# Recognition of a Leptospira anti-anti-sigma factor by a nanobody

The target was an anti-anti-sigma factor from an unclassified Leptospira: MLVEFIQENDHLLISIMDDIMMDNSREFYIEFERIFVDERVSVKTLSLNFGEVRFMDSSGIGAIIKCTNKVKEEGINIIVFNLNKTLYSVFRLSGLQNILETLELDTFRERFPEFKPYLSKYND

The starting binder was a nanobody (VHH) of 114 residues: QVQLVESGGGLVQVGGSLRLSCVVSGSTFDNKDVGWYRQAPGKRREMVADIFSSGSIFYAGSVKGRFTISRDNAKKTSYLQMNNVKPEDTGVYYCRLGNREPYWGQGTQVTVSS

Computed backbone of the complex, before any changes:
């Protein structure tokens, strides 16, 4: 599972580069967890960019729930953004929108302008 | 015993380039993450870049597009290529090896002068 991590100040941007399905959801969680092991990073906010994610099954949902629980235990705020219509429906039906904040791409850019340079591929 | 030896630090002019190396001995390498951290005077140590054993890569936003981390598992070595350096890149650069209970090098000084 390939992810890209970019940190600005106390805010970590995680760009997920593939769908999260049964065959890779364990690897995704392992990659996610590794950034919080020891003193690798110290952040107050974590944002998951789903711009490259087209689909997610129940195993992927489970992995996101594990990630959410991990960071909430650490007192870290978690944000999800850049969901397509399919993923938005998956998040709503699974109840994920009740336990984590979801933002539209433009709202995310306005709120966190420091990440605009890394999101330019989603420009019109 | 595990040793991490950083080298390649020194004085570099603004806009210049520098290549740091971290050679690991006394440990397996290819199954571990390796990274570079830096500490400027009066500041906390911060992650600069990390390359996981899986190939996933982490960059601090302040260095993204200017620095490139790489690893050579056969030589048990990590490289940090620093291009277009800025005064704020000045600091002691430390190599870090491992996922849990990491090993640290002693550091190498990088000083960017105008």
């Amino acid at each position: 599972m390939l992810v890209e991590f970019i940190q600005e100040n106390d805010h970590l941007l995680i760009s997920i580069m593939d769908d999260i399905m049964m065959d890779n959801s364990r690897e995704f969680y392992i990659e996610f967890e590794r950034i919080f092991v020891d003193e690798r990073v110290s952040v107050k906010t974590l944002s998951l960019n789903f711009g490259e994610v087209r689909f997610m099954d129940s195993s992927g949902i489970g992995a996101i729930i594990k990630c959410t629980n991990k960071v909430k235990e650490e007192g870290i705020n978690i944000i999800v953004f850049n969901l397509n219509k399919t993923l938005y429906s998956v998040f709503r039906l699974s109840g994920l929108q009740n336990i984590l904040e979801t933002l539209e791409l433009d709202t995310f850019r306005e709120r966190f302008p420091e990440f605009k340079p890394y999101l330019s591929k989603y420009n019109d | 015993q595990v040793q991490l030896v950083e080298s390649g630090g020194g004085l570099v002019q603004v806009g210049g380039s520098l290549r740091l190396s971290c050679v690991v001995s006394g440990s397996t390498f290819d199954n571990k993450d390796v990274g570079w951290y830096r500490q400027a005077p009066g500041k906390r140590r911060e992650m600069v870049a990390d390359i996981f054993s899986s190939g996933s890569i982490f960059y601090a936003g302040s260095v993204k597009g200017r620095f490139t981390i790489s690893r050579d598992n056969a030589k048990k070595t990590s490289y940090l290529q620093m291009n277009n350096v800025k005064p704020e890149d000045t600091g002691v650069y430390y190599c870090r090896l491992g996922n849990r209970e990491p090993y640290w090098g002693q550091g190498t000084q990088v000083t960017v002068s105008s």

All structures and effects described here were computed, and none was measured. Residues are numbered sequentially along each chain, not by an antibody scheme.

The site combined a strand, a helix and a charged loop. On the strand, target F5 and Q7 formed backbone hydrogen bonds with binder Y59 and G61, while binder F52 and F58 lay against target F5. On the helix, target E31 hydrogen-bonded to binder S54 and S56, and target R34 paired with binder D33. In the loop, target R40 formed salt bridges with binder D33 and D50, and target D38 with binder R96. The starting design was the first reference, the best design so far against which a variant was judged.

## 1. R96Q

Predicted affinity fell sharply with R96Q in CDR3. Arginine had paired with target D38, despite lying near the like charge of target R40. Neutral glutamine cannot form that salt bridge, but the variant had no reliable pose from which to confirm a cause.

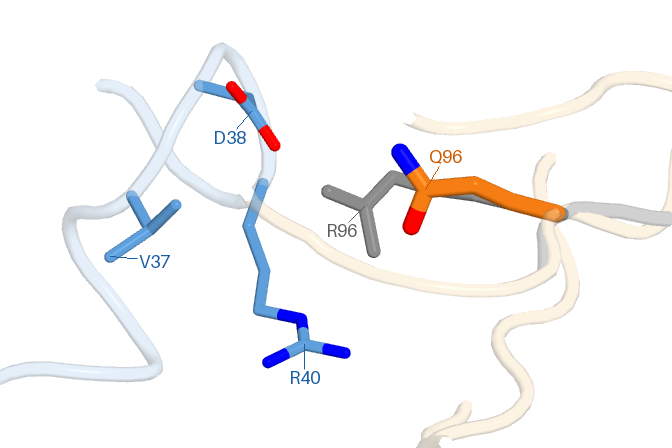
R96Q laid onto the reference pose, with the old side chain gray, the new one orange and target V37, D38 and R40 blue. In every panel, a dashed line is a polar contact in that particular model; the description keeps to bonds found in a majority of the models.

## 2. Y59W

Y59W in CDR2 improved the modelled interface and became part of the reference. Tyrosine had offered only backbone hydrogen bonding to target F5. Tryptophan kept this, added a backbone bond to target Q7 and rested against target E4 and I6, although binder F58 lost contact with Q7. The larger ring probably helped by covering more of the strand.

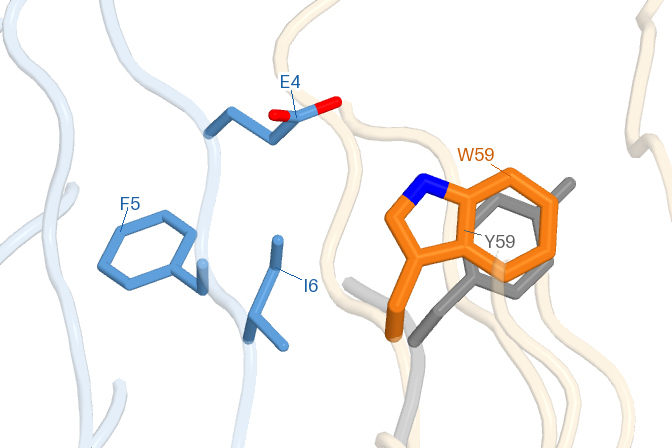
Y59W beside target E4, F5 and I6.

## 3. F52W

With F52W in CDR2, the modelled interface deteriorated. Tryptophan retained the contacts of phenylalanine with target F5, E31 and R34, but not R40. Salt bridges from binder D33 to target R40 and from binder R96 to target D38 also disappeared, suggesting that the extra bulk disturbed the fit against the loop.

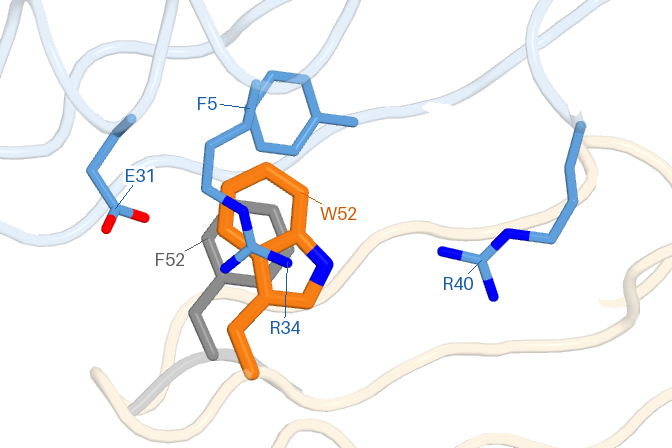
F52W among target F5, E31, R34 and R40.

## 4. R96N

R96N caused a large fall in predicted affinity. A short, neutral amide replaced the arginine that had reached target D38. The binder could not be placed with confidence, so its new contacts remained unknown.

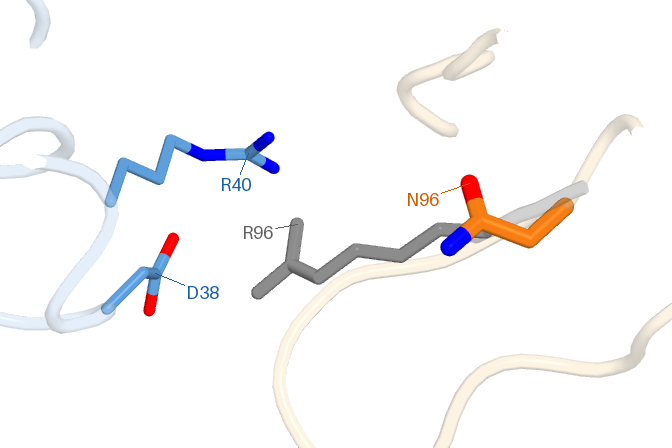
R96N with target D38 and R40.

## 5. S54G

The CDR2 mutation S54G lowered predicted affinity. Serine had hydrogen-bonded to target E31, whereas glycine only grazed E31 and R34. A hydrogen bond gained between binder S53 and target R34 apparently did not make up for the missing hydroxyl.

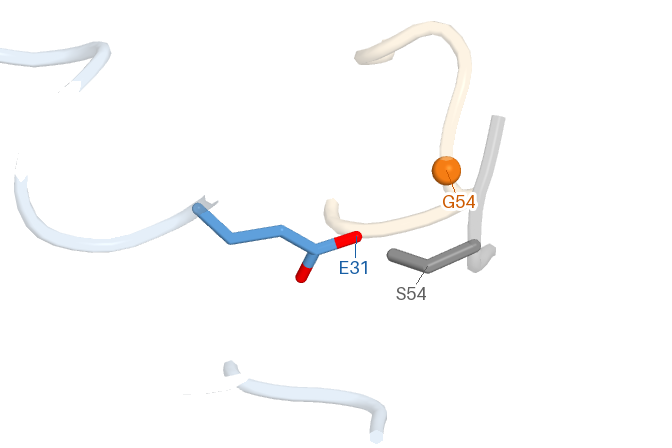
S54G next to target E31.

## 6. G55K

Predicted affinity rose with G55K in CDR2, which joined Y59W in the reference. Glycine had made no lasting contact, and lysine only brushed target M1, while binder F58 regained its contact with target Q7. These small changes did not clearly explain the gain.

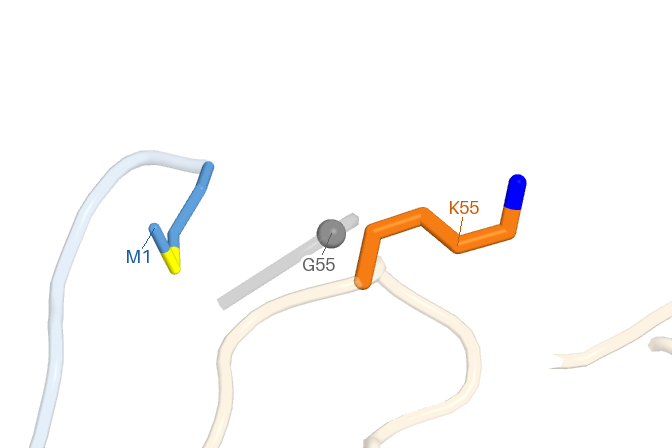
G55K with target M1.

## 7. F58R

The modelled interface deteriorated severely with F58R in CDR2. Phenylalanine had occupied a largely hydrophobic patch formed by target F5, Q7, L12, I35 and V41. Arginine kept only F5 and V41, adding a salt bridge to target D38. Binder M47 gained contact with target Q7, but binder D33 and D50 both lost their bridges to target R40, and binder S56 lost its bond to the backbone of target V3. A positive charge probably suited neither the nonpolar patch nor the nearby R40.

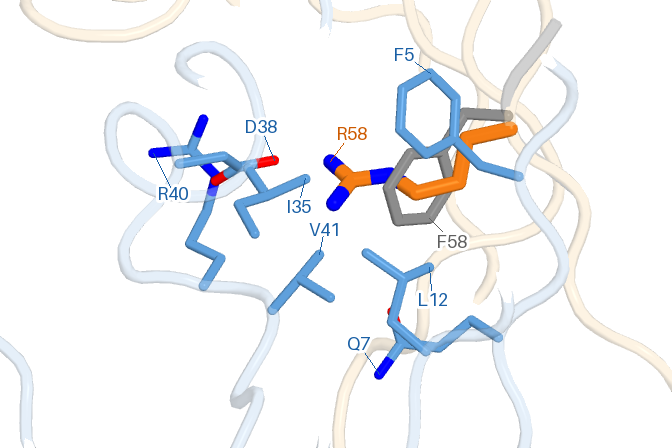
F58R among target F5, Q7, L12, I35, D38, R40 and V41.

## 8. N99D

N99D in CDR3 left predicted affinity essentially unchanged and was not retained. Asparagine had only skimmed target R34, D38 and R40, and aspartate skimmed the last two. The position seemed too peripheral for the added charge to matter.

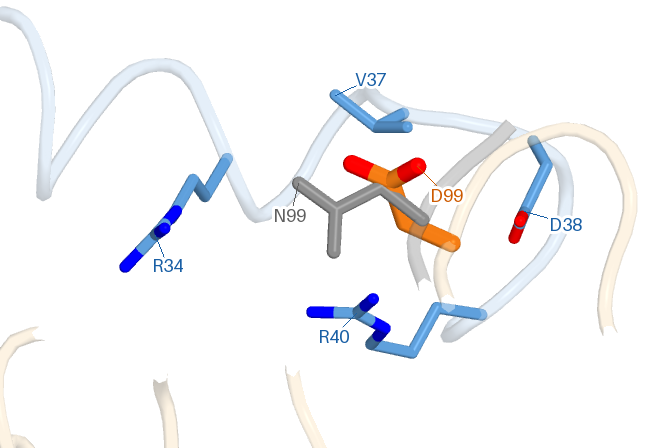
N99D near target R34, V37, D38 and R40.

## 9. S54D

A steep fall in predicted affinity followed S54D. The serine hydroxyl that had bonded to target E31 gave way to a carboxylate. Repulsion between the two acids was a plausible cause, although no dependable pose emerged to show it.

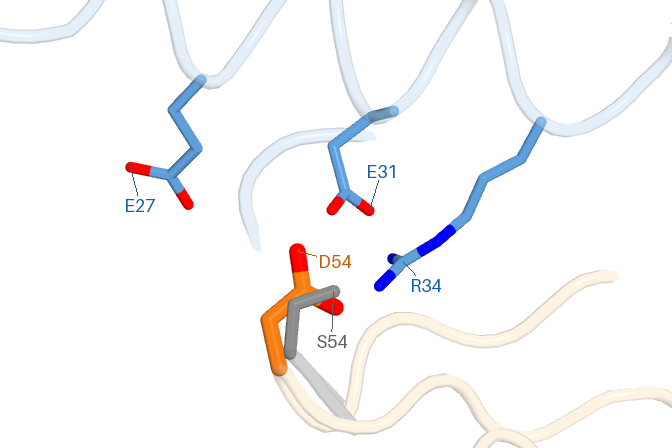
S54D laid onto the reference pose, with target E27, E31 and R34.

## 10. F52M

F52M made the modelled interface deteriorate. In this reference, phenylalanine lay against target F5, R34 and R40. Methionine touched target E31 and R34 instead, and binder R100 lost contact with target V37. A flexible chain appeared to be a poor substitute for the flat ring.

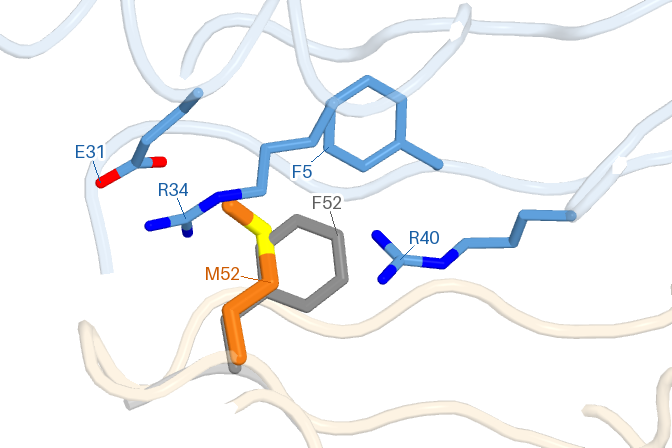
F52M with target F5, E31, R34 and R40.

## 11. I57L

The modelled interface improved with I57L in CDR2, and the mutation was carried forward with G55K and Y59W. Both isomers rested on target M1 and made a backbone hydrogen bond with target F5. Binder F58 lost contact with target Q7, and binder K64 lost a salt bridge to target E4. The contacts therefore left the improvement unexplained.

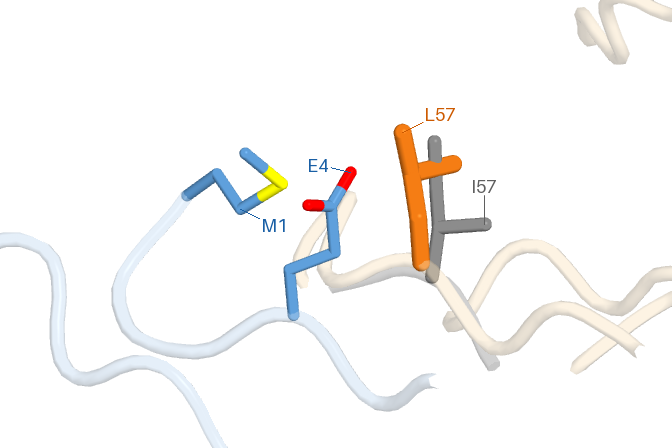
I57L beside target M1 and E4.

## 12. F52W

In the updated reference, F52W lowered predicted affinity greatly. Tryptophan kept the contacts with target F5 and R34 and added E31, but the bridge from binder R96 to target D38 was again lost. The larger ring may have shifted the binder unfavorably even while touching more of the helix.

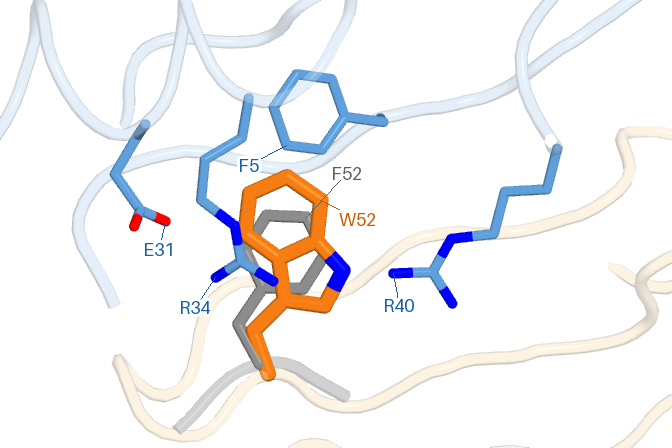
F52W surrounded by target F5, E31, R34 and R40.

## 13. R96H

Predicted affinity held about level with R96H, and the reference kept arginine. Histidine made no persistent target contact, giving up both the attraction to target D38 and the proximity to positive R40. Binder K64 meanwhile regained its bridge to target E4. These effects may have balanced, and the D38 bridge appeared dispensable in this variant.

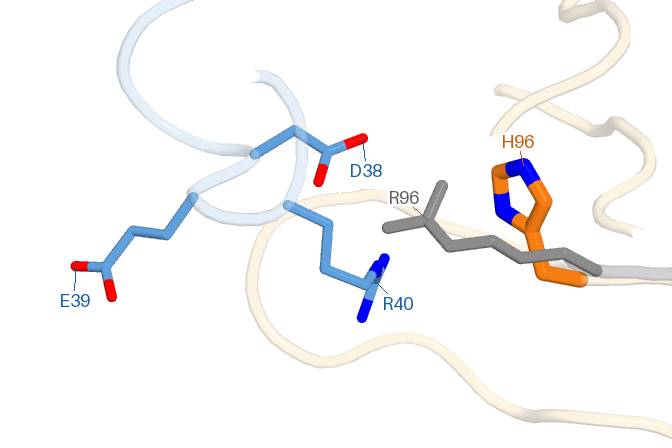
R96H with target D38, E39 and R40.

## 14. R96N

Made in the same reference, R96N reduced predicted affinity. Like histidine, asparagine lost the bridge to target D38 and found no stable partner. Here binder F58 regained target Q7, but the bridge from binder K64 did not return. That difference, or an effect on CDR3 shape, might have separated the two variants.

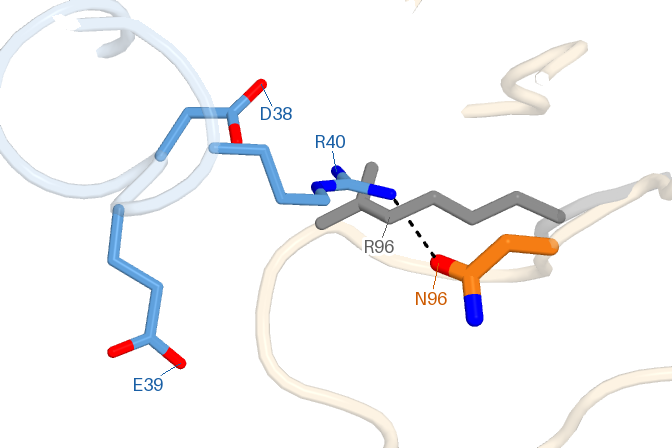
R96N near target D38, E39 and R40.

## 15. D33T

D33T in CDR1 sent predicted affinity down sharply. Aspartate had formed a salt bridge with target R34, which neutral threonine cannot replace. The variant gave no trustworthy pose, consistent with an anchoring role for this charge pair.

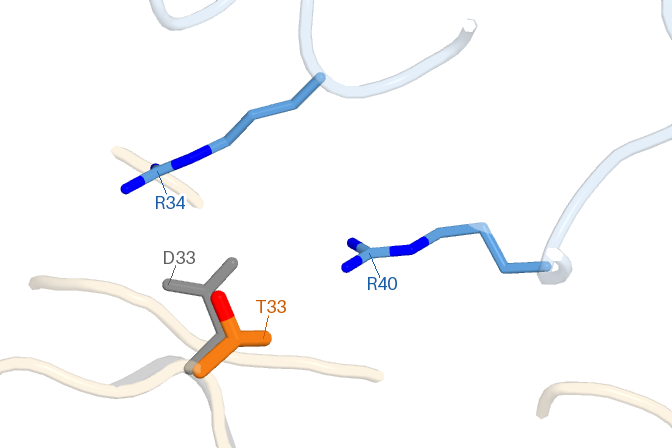
D33T laid onto the reference pose, with target R34 and R40.

## 16. W59Y

On reversion to tyrosine by W59Y, the modelled interface deteriorated greatly. The backbone bonds to target F5 and Q7 survived, but the packing against target E4 and I6 and a hydrogen bond to E4 were lost. Renewed contacts from binder F58 to target Q7 and binder K64 to target E4 did not compensate. This pointed to the indole side chain as the source of tryptophan's advantage.

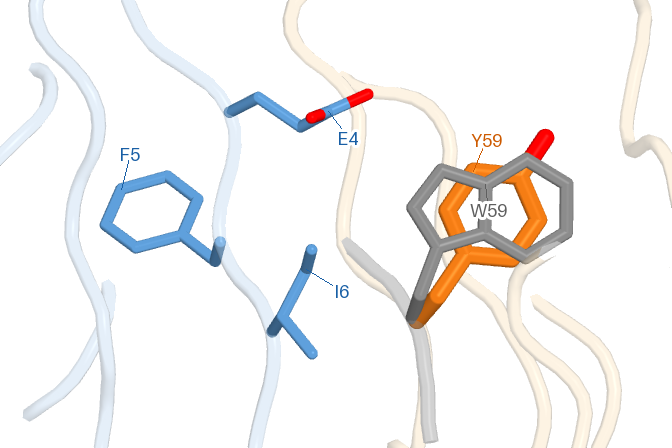
W59Y beside target E4, F5 and I6.

## The final design and what the target favors

The best design carried G55K+I57L+Y59W: QVQLVESGGGLVQVGGSLRLSCVVSGSTFDNKDVGWYRQAPGKRREMVADIFSSKSLFWAGSVKGRFTISRDNAKKTSYLQMNNVKPEDTGVYYCRLGNREPYWGQGTQVTVSS

Its predicted affinity was far above that of the start, and its interface was modelled with confidence. All three mutations lay in CDR2, and each had been introduced separately.

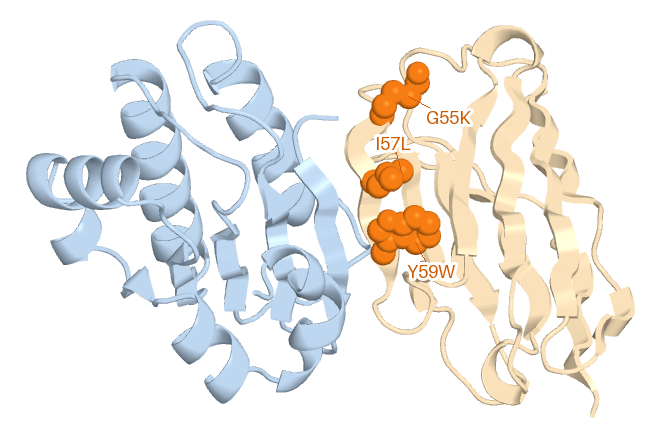
The final complex, with the target pale blue, the binder pale orange and the side chains that differ from the start as orange spheres.

The predictions favored a binder that paired its backbone with the target strand at F5 and Q7, through binder positions 57, 59 and 61, and covered target E4 and I6 with tryptophan at 59. Phenylalanine suited both binder position 58, in the hydrophobic patch, and position 52, between target F5 and R34. Lysine at binder position 55 and leucine at 57 were preferred for reasons the contacts did not reveal.

Around this core, the models favored complementary polar groups: binder D33 for target R34, and a small hydrogen-bond donor at binder position 54 for target E31. Binder D50 paired with target R40 but was never varied. Binder position 96 accepted arginine or, in the final background, histidine. The changes to avoid in the binder, according to the predictions, were tryptophan or methionine at 52, glycine or aspartate at 54, arginine at 58, a return to tyrosine at 59, an amide at 96 and loss of the acid at 33.